Side-chain swaps in an antibody Fv against an archaeal TIGR04076 family protein

The target was a TIGR04076 family protein from Archaea, with the sequence: MVSFRITVVKVFEPKDVIGKDFIRTNGEPIPKCPFLEETQKFLVDEMLTQPEGFCPHAWYGIFKEIWMLRNGNGYPDWTGENTLFATCPDGIRPVCFKIEKLDHK

The starting Fv, numbered sequentially along each chain, was: VH: QVQLVQSGAEVKKPGASVKVSCKAFGYTTIYYLIHWVRQAPGQGLEWVGWIRFSDGKTNYAQKFQGRVTMTRDTSISTAYMELSRLRSDDTAVYYCARDDIFSEEPIIWGQGTMVTVSS VL: DIQMTQSPSSVSASVGDRVTIACRASESVSGLLNWYQQRPGKAPQLLIYAASVLDSGVPSRFSGSGSGTDFTLTINSLQPEDFATYYCQQEPNQRWTFGGGTKLEIK

Predicted complex (target, then binder):
Amino acid sequence: MVSFRITVVKVFEPKDVIGKDFIRTNGEPIPKCPFLEETQKFLVDEMLTQPEGFCPHAWYGIFKEIWMLRNGNGYPDWTGENTLFATCPDGIRPVCFKIEKLDHK
Amino acid sequence: QVQLVQSGAEVKKPGASVKVSCKAFGYTTIYYLIHWVRQAPGQGLEWVGWIRFSDGKTNYAQKFQGRVTMTRDTSISTAYMELSRLRSDDTAVYYCARDDIFSEEPIIWGQGTMVTVSS
Amino acid sequence: DIQMTQSPSSVSASVGDRVTIACRASESVSGLLNWYQQRPGKAPQLLIYAASVLDSGVPSRFSGSGSGTDFTLTINSLQPEDFATYYCQQEPNQRWTFGGGTKLEIK
């Protein structure tokens, strides 16, 4: 049985990416992601179901990485066969995840 | 490998405060949580809270809110837990445990610090 | 916070026996459930994480199962060193809660 653990590694804010706050058209700055917190963990079962409480946008962005880890050997000469890092699709305040393949034997 | 070493046993009177330290030895980063867990004699494990070592953010169990303060000093790889207004039912072994997002070892524990509160 | 209910609170067993310990969460924990062994006077030691993944160096006679709210630790062919107290622990949002413990004693 194979599952995956997702760990929130870093929650970036716009100044981390573009060097300054980004001001919305309504005059307010774009905050960092309010839905995910660094060190937070999620378990992806063998059915590859989006975990409860996980962001749908981030799930879309990382699902292909999970699929590749289940059906392939990851990147052995990069982060290894069972581990990789990916981000959500938010280009101005991304969330970075570690994705680990777990072998329940 | 990383080892957590805690400060020595403490004896306190009711109403006092105690500060327990937890120092990491070995190769380490700053990207982890330090959890504090206590165990009264003959009792089970009780979570007190955590501190995120990278930025000092804390999260406390509701029971300890207002009495516990967690801090850290990145220059010496040490986390601290201070518990104030001590009562006799605070008598316990206090453990630190590390949850490191980059380590292959998911959780490691310190040896524990006995805190005795006697009237 | 999620409450963890562990049963039984104690078990008497003989070397070679099979022992099963149950843990129930007050709400689903998505399989982020750990099992610890604690010997008297020692810190807890991780046995199993993610409900059923054995930690490095843990003997294969230990196994974990379950999902959602109901989880089980099984020890097959009990050894003398297995007499200890066992705790389940959940970690959603990193706010740990523990079961009340199961003391495993020699019969």
């Amino acid at each position: 049985m194979v599952s995956f653990r997702i760990t929130v590694v870093k929650v970036f804010e716009p100044k981390d990416v573009i060097g300054k706050d980004f001001i919305r058209t309504n005059g307010e700055p774009i905050p960092k992601c309010p839905f995910l917190e660094e060190t937070q963990k999620f378990l992806v079962d063998e059915m590859l179901t989006q975990p409860e409480g996980f962001c749908p946008h981030a799930w879309y962005g990382i699902f292909k990485e999970i699929w590749m880890l289940r059906n392939g050997n990851g990147y052995p000469d990069w982060t290894g066969e069972n581990t990789l890092f990916a981000t959500c699709p938010d280009g101005i305040r991304p969330v970075c995840f570690k994705i680990e393949k777990l072998d329940h034997k | 490998q990383v080892q957590l070493v805690q400060s020595g046993a403490e004896v306190k009177k009711p109403g006092a405060s105690v500060k327990v330290s937890c120092k990491a030895f070995g190769y380490t980063t700053i990207y982890y949580l330090i959890h504090w867990v206590r165990q009264a004699p003959g009792q089970g494990l009780e979570w007190v809270g955590w501190i995120r070592f990278s930025d000092g953010k804390t999260n406390y169990a509701q029971k300890f809110q207002g009495r516990v303060t967690m801090t850290r000093d990145t220059s010496i790889s040490t986390a601290y837990m201070e518990l104030s207004r001590l009562r006799s039912d605070d008598t316990a072994v206090y453990y630190c445990a590390r949850d490191d997002i980059f380590s292959e070892e998911p959780i490691i524990w310190g040896q524990g610090t006995m805190v005795t509160v006697s009237s | 916070d999620i409450q963890m209910t562990q049963s039984p609170s104690s078990v008497s067993a003989s070397v070679g026996d099979r022992v099963t310990i149950a843990c129930r969460a007050s709400e689903s924990v998505s399989g982020l459930l750990n099992w610890y062994q604690q010997r008297p006077g020692k810190a807890p030691q991780l046995l199993i994480y993610a409900a059923s993944v054995l930690d490095s160096g843990v003997p294969s006679r230990f196994s974990g199962s379950g999902s959602g709210t109901d989880f089980t630790l099984t020890i097959n062919s009990l050894q003398p060193e297995d007499f200890a107290t066992y705790y389940c622990q959940q970690e959603p949002n990193q706010r740990w809660t523990f079961g009340g413990g199961t003391k495993l004693e020699i019969k």

All structures and binding effects described here were predicted by a model, and experiments might show otherwise.

The first round combined VH Ile101Val, VL Leu32Tyr and VL Gln94Arg. VH Ile101 had packed against target Thr7, Val9 and Thr39, with a backbone hydrogen bond to Lys98. VL Leu32 had rested on target Lys41, Phe42 and Leu43, and VL Gln94 on target Thr39. Predicted binding was reduced, so the starting design remained the template, the best design so far. The variant could not be placed reliably on the target, and no swap could be singled out.

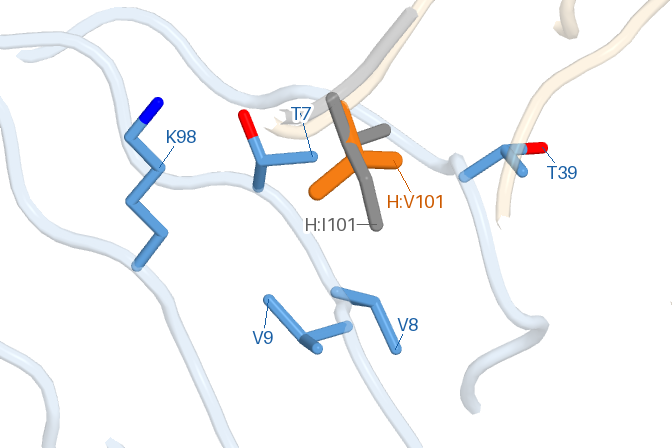
VH Ile101Val near target Thr7, Val9, Thr39 and Lys98, with the old side chain gray, the new one orange and target residues blue. Throughout, dashed lines are the polar contacts of just the one model drawn; the text goes by what most predictions agree on, which may be fewer bonds.

In round 2, VL Leu32Arg alone replaced the leucine that lay against target Lys41, Phe42 and Leu43. The swap was predicted to be strongly deleterious, and no dependable binding geometry emerged. Arginine probably suited this site poorly because it brought a positive charge to nonpolar surface beside target Lys41.

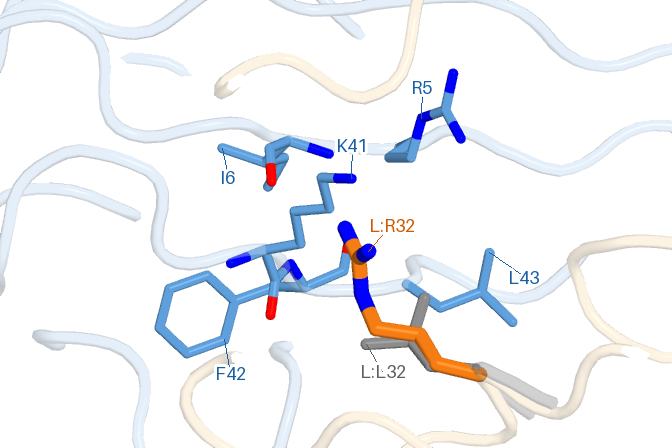
VL Leu32Arg, overlaid on the template's pose, near target Arg5, Lys41, Phe42 and Leu43.

Round 3 paired VH Phe102Leu with VL Ser52Gly. The phenylalanine had contacted target Val9 and Phe85, and the serine had hydrogen-bonded to target His104. Predicted binding improved, and both swaps entered the template. VH Leu102 only grazed target Val9 and Lys98, while VL Gly52 kept marginal contact with target His104. These sparser contacts did not explain the gain, which could not be assigned to either swap.

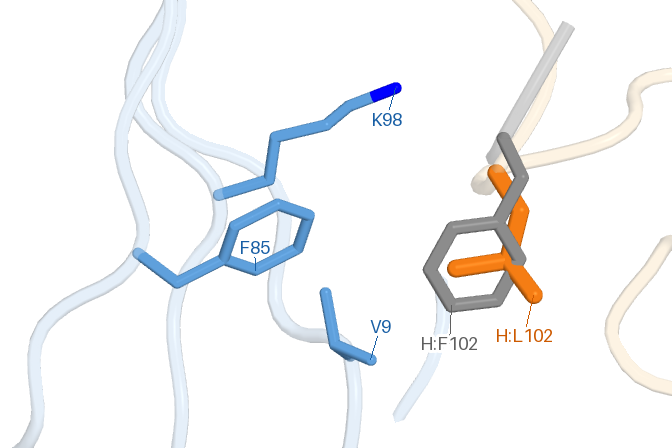
VH Phe102Leu with target Val9, Phe85 and Lys98.

VH Arg52Lys and VH Asp99Tyr followed in round 4. The arginine had formed a salt bridge with target Glu37 and a hydrogen bond to the Glu38 backbone, and the aspartate a salt bridge with target Lys41. The pair was predicted to be deleterious and was dropped. The modelled placement was too uncertain to give contacts. Tyrosine removed a complementary charge and lysine lacked arginine's broad hydrogen-bonding group, either of which might have mattered.

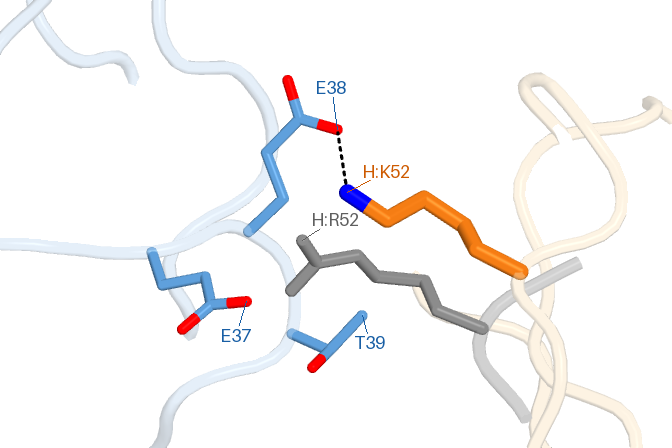
VH Arg52Lys with target Glu37, Glu38 and Thr39.

Round 5 made VH Ile101Val by itself, at the CDR-H3 residue that met target Thr7, Val9 and Thr39 and bonded to Lys98. Predicted binding was essentially unchanged, and the template kept isoleucine. Valine lost the packing against target Val9 but retained the rest, suggesting that a smaller beta-branched side chain sufficed and that the loss in round 1 involved the VL swaps.

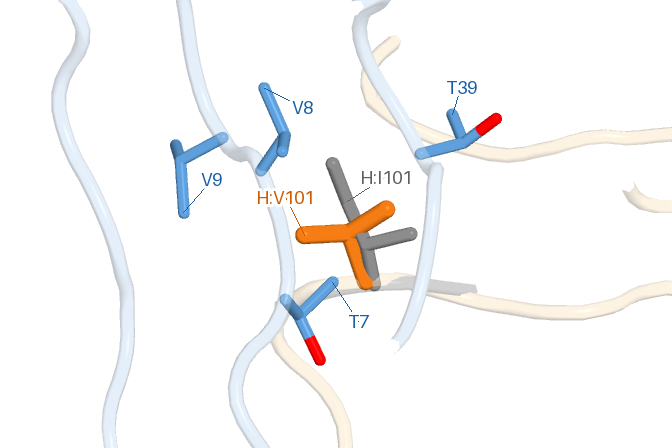
VH Ile101Val with target Thr7, Val8, Val9 and Thr39.

Round 6 brought together VH Ile101Leu, VL Gly31Lys and VL Leu32Phe. The isoleucine had occupied the target patch of Thr7, Val9 and Thr39, the glycine had brushed target Leu43, and the leucine had covered target Lys41 to Leu43. Predicted binding was greatly reduced, with no reliable model of the complex. Altered branching, added charge or added bulk could each have contributed, although rounds 1 and 2 had also fared poorly with a larger residue at VL position 32.

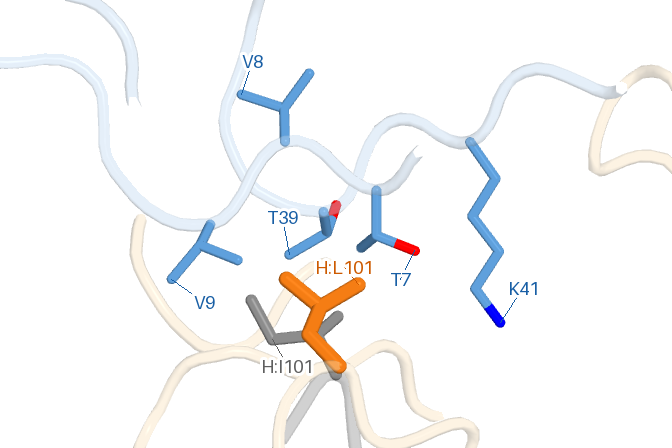
VH Ile101Leu with target Thr7, Val9, Thr39 and Lys41.

In round 7, VH Arg52Gly removed the CDR-H2 side chain that engaged target Glu37 and the Glu38 backbone. This was predicted to be deleterious. The variant's position on the target was uncertain, but loss of the salt bridge and hydrogen bond was the likely cause.

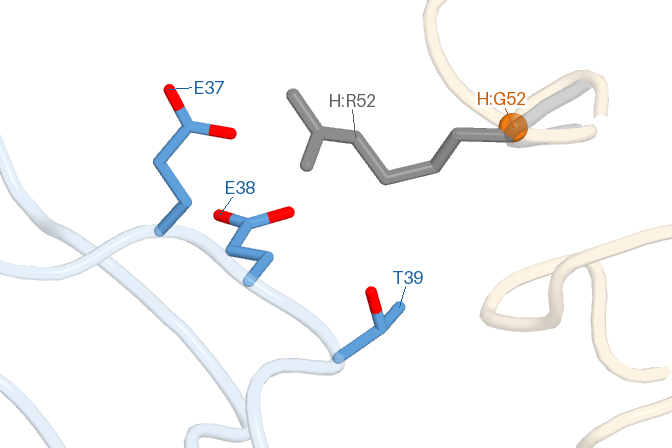
VH Arg52Gly, overlaid on the template's pose, near target Glu37, Glu38 and Thr39.

Round 8 introduced VH Ile34Glu at a CDR-H1 position with no consistent target contact. The swap was predicted to be beneficial and was carried forward. Glutamate made no consistent contact either, and VH Ile101 lost its packing against target Val9. The contacts therefore left the gain unexplained, and any effect was presumably indirect.

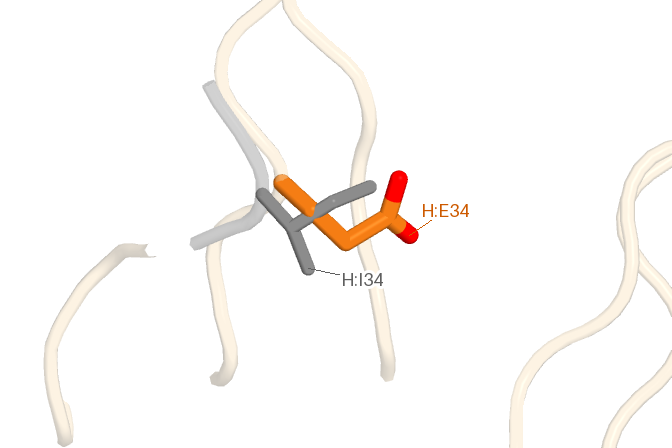
VH Ile34Glu, with no target residue near enough to be drawn.

VH Tyr32Ala, in round 9, replaced another CDR-H1 residue that had no steady hold on the target. Predicted binding improved, and the alanine joined the template. It touched target Thr39 only lightly, but VH Tyr31 and VH Ile101 now packed against target Val9, and VH Leu102 against target Phe85. VH Arg52 lost its packing against target Glu38. Removing the ring may have let the neighboring loops settle onto the target's hydrophobic patch.

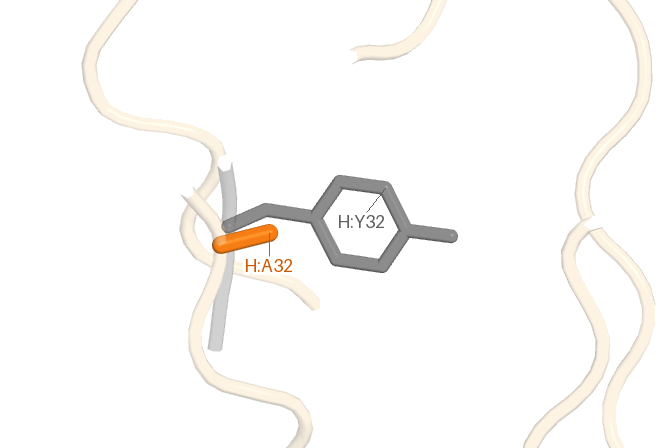
VH Tyr32Ala, with no target residue within drawing range.

Round 10 combined VH Ile101Val, VL Ser30Thr and VL Pro92Lys. The isoleucine had lain on target Thr7, Val9 and Thr39, whereas the serine and proline had only skimmed target Leu43 and Lys41, respectively. The set was predicted to be beneficial, and all three swaps were kept. VL Lys92 formed a salt bridge with target Glu52, VL Thr30 grazed target Leu43 and Glu52, and VH Val101 preserved the isoleucine's contacts. Packing was gained between VH Tyr31 and target Lys10, VH Arg52 and target Glu38, and VL Ala50 and target Leu43, while VL Leu32 left target Phe42. The new salt bridge was a plausible contributor, though it was not tested alone.

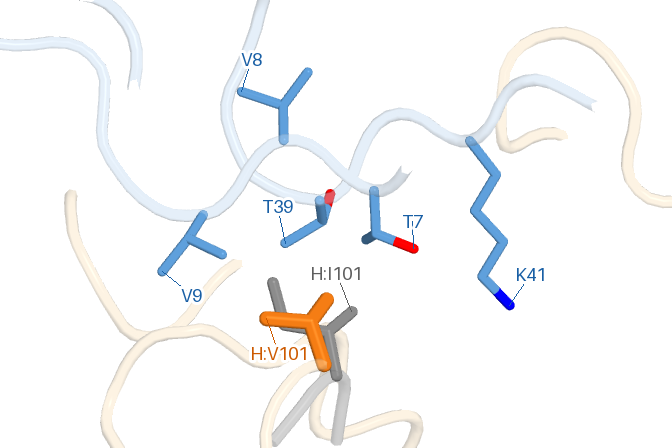
VH Ile101Val with target Thr7, Val9, Thr39 and Lys41.

In round 11, VL Ala50Ile accompanied VL Gln94Tyr. The alanine had rested on target Leu43. The glutamine had hydrogen-bonded to target Thr39 and the Glu38 backbone and packed against Gln40. Predicted binding was reduced. VL Ile50 reached target Arg5, Leu43, Leu102 and His104, but VL Tyr49 lost target Arg5, and VL Val53 lost target Leu102 and His104. VL Tyr94 packed and hydrogen-bonded only with target Gln40. The isoleucine may have displaced its neighbors, and the tyrosine may have been a poor substitute for glutamine's polar contacts.

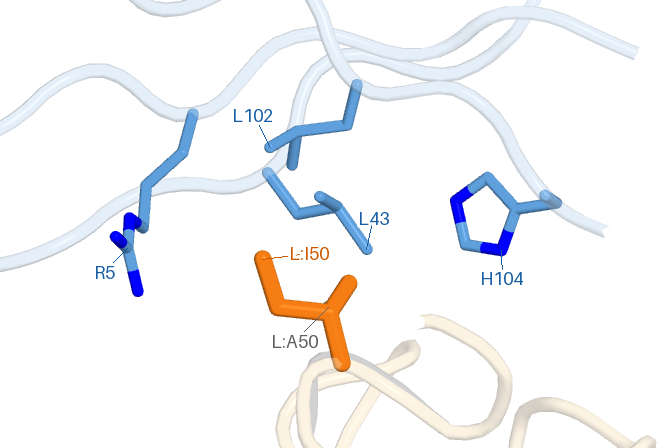
VL Ala50Ile with target Arg5, Leu43, Leu102 and His104.

Round 12 tested VH Leu102Lys, where the leucine had sat against target Val9 and Phe85. A large reduction in binding was predicted. The lysine made only glancing contact with target Lys98, and VH Tyr31 came away from target Val9. A charged side chain probably matched this hydrophobic patch badly, especially with a target lysine alongside.

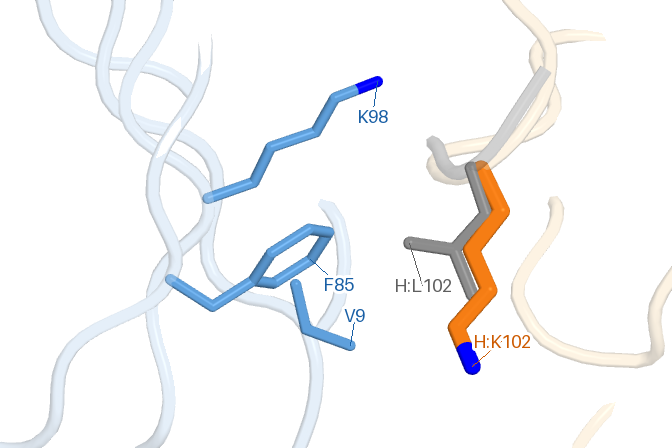
VH Leu102Lys with target Val9, Phe85 and Lys98.

VH Asp99Lys and VH Leu102Asn, in round 13, replaced a salt-bridge partner of target Lys41 and the leucine on target Val9 and Phe85. Together they were predicted to be strongly deleterious. VH Lys99 lost the bridge and lay near the like charge of target Arg5, while VH Asn102 scarcely reached target Val9 and Lys98. VH Tyr31 and VH Val101 also stopped packing against target Val9. Both repulsion and lost hydrophobic contact could have contributed.

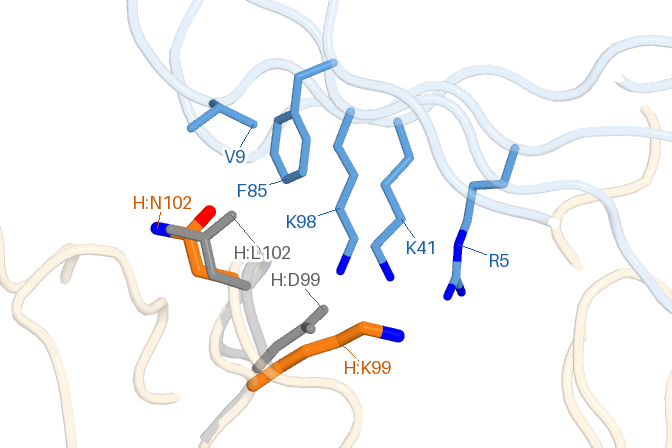
VH Leu102Asn and VH Asp99Lys with target Arg5, Val9, Lys41, Phe85 and Lys98.

Round 14 made VH Ser54Tyr at a CDR-H2 serine that had hydrogen-bonded to target Glu38. Predicted binding was sharply reduced. The tyrosine still bonded to that glutamate and also packed against it, but VH Tyr31 lost target Val9 and Lys10, and VL Val53 lost target His104. Accommodating the ring may have shifted the Fv at the expense of contacts elsewhere.

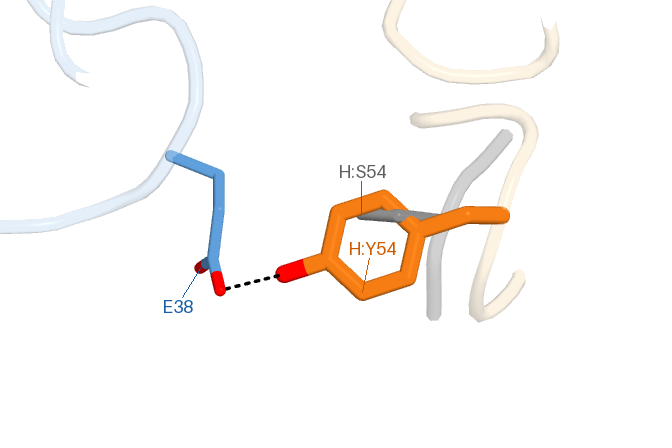
VH Ser54Tyr with target Glu38.

In round 15, VH Val101Asp changed the residue nestled against target Thr7, Val9 and Thr39. The swap was predicted to be highly deleterious. Aspartate kept the backbone hydrogen bond to target Lys98 but packed only against Thr7, and VH Leu102 lost target Val9. Since isoleucine and valine had both been accommodated, the likely cost was placing a carboxylate on a largely nonpolar surface.

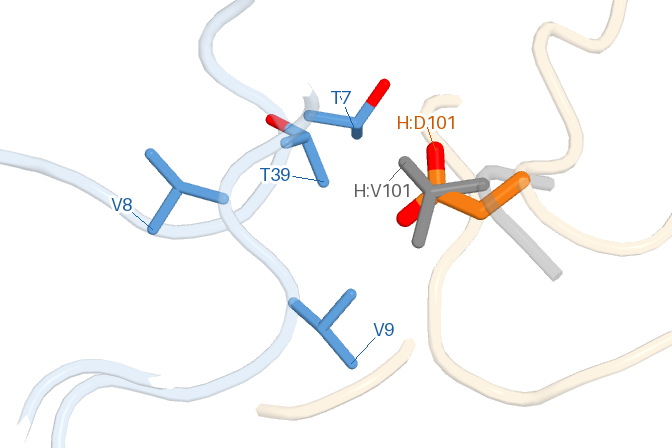
VH Val101Asp with target Thr7, Val8, Val9 and Thr39.

Round 16 combined VH Asp99Glu, VH Leu102Lys and VL Ala50Tyr. The aspartate had paired with target Lys41, the leucine had met target Val9 and Phe85, and the alanine had met target Leu43. Predicted binding was greatly reduced. VH Glu99 kept the salt bridge, but VH Lys102 merely brushed target Lys98. VL Tyr50 hydrogen-bonded to target Arg5 and Lys41 and packed against target Arg5, Leu43 and Leu102, and VL Gln94 gained a bond to the target Thr39 backbone. Packing was lost between VH Val101 and target Val9, VL Tyr49 and target Arg5, and VL Val53 and target Leu102. Given round 12, the lysine could have accounted for the outcome, leaving the other swaps unresolved.

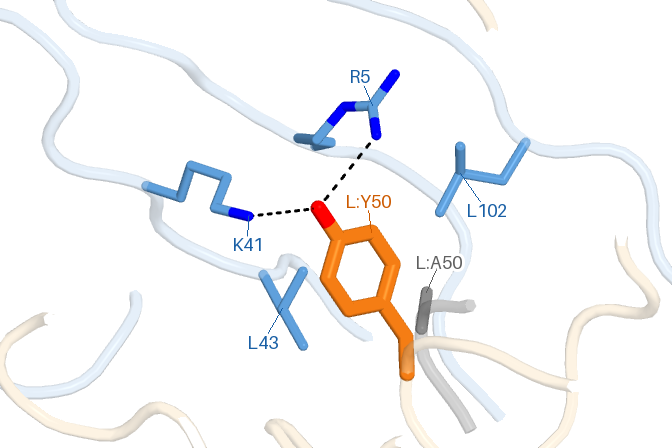
VL Ala50Tyr with target Arg5, Lys41, Leu43 and Leu102.

VL Ala50Val, in round 17, enlarged the CDR-L2 alanine beside target Leu43. It was predicted to be roughly neutral and was not adopted. Valine kept that contact and added target Leu102, which VL Val53 in turn lost, while VL Gln94 gained a hydrogen bond to the target Thr39 backbone. Packing seemed to have been redistributed with little net gain.

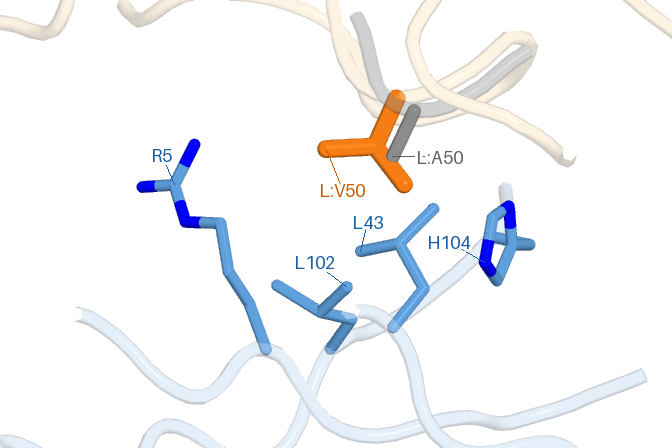
VL Ala50Val with target Arg5, Leu43, Leu102 and His104.

The best design overall was the template from round 10, carrying VH Tyr32Ala, Ile34Glu, Ile101Val and Phe102Leu with VL Ser30Thr, Ser52Gly and Pro92Lys. Its predicted binding was greatly improved over the start, and its interface was modelled with moderate confidence.

Its sequence was: VH: QVQLVQSGAEVKKPGASVKVSCKAFGYTTIYALEHWVRQAPGQGLEWVGWIRFSDGKTNYAQKFQGRVTMTRDTSISTAYMELSRLRSDDTAVYYCARDDVLSEEPIIWGQGTMVTVSS VL: DIQMTQSPSSVSASVGDRVTIACRASESVTGLLNWYQQRPGKAPQLLIYAAGVLDSGVPSRFSGSGSGTDFTLTINSLQPEDFATYYCQQEKNQRWTFGGGTKLEIK

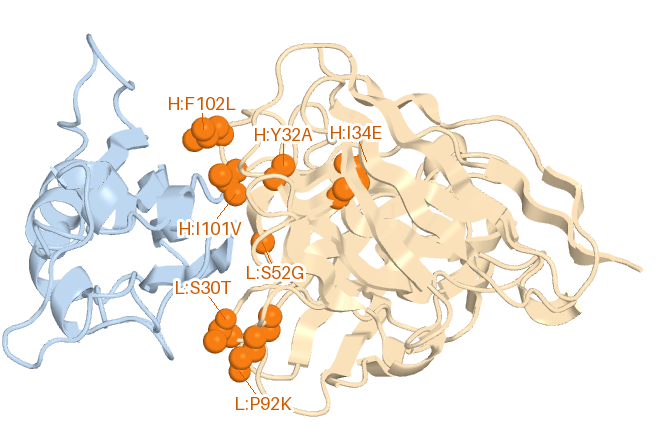
The whole final complex, with the target pale blue, the binder pale orange and side chains that differ from the start as orange spheres.

Taken together, the predictions favored nonpolar side chains on the target's strand residues: valine or isoleucine at VH 101 against target Thr7, Val9 and Thr39, leucine at VH 102 against target Val9 and Phe85, and leucine at VL 32 with alanine or valine at VL 50 against target Leu43. Around these they favored complementary charges, with VH Arg52 and Lys57 facing target Glu37, VH Asp99 and VL Glu91 facing target Lys41, and VL Lys92 facing target Glu52, although of these only VH Arg52 was changed in isolation. VH Ser54 and VL Gln94 supplied hydrogen bonds around target Glu38 and Thr39, and alanine at VH 32 and glutamate at VH 34 were preferred despite little or no direct contact. The predictions disfavored the charged residues tried at VH 101, VH 102 and VL 32, removal of the VH Arg52 side chain, and a bulky ring at VH 54, where extra local packing came with losses elsewhere in the interface.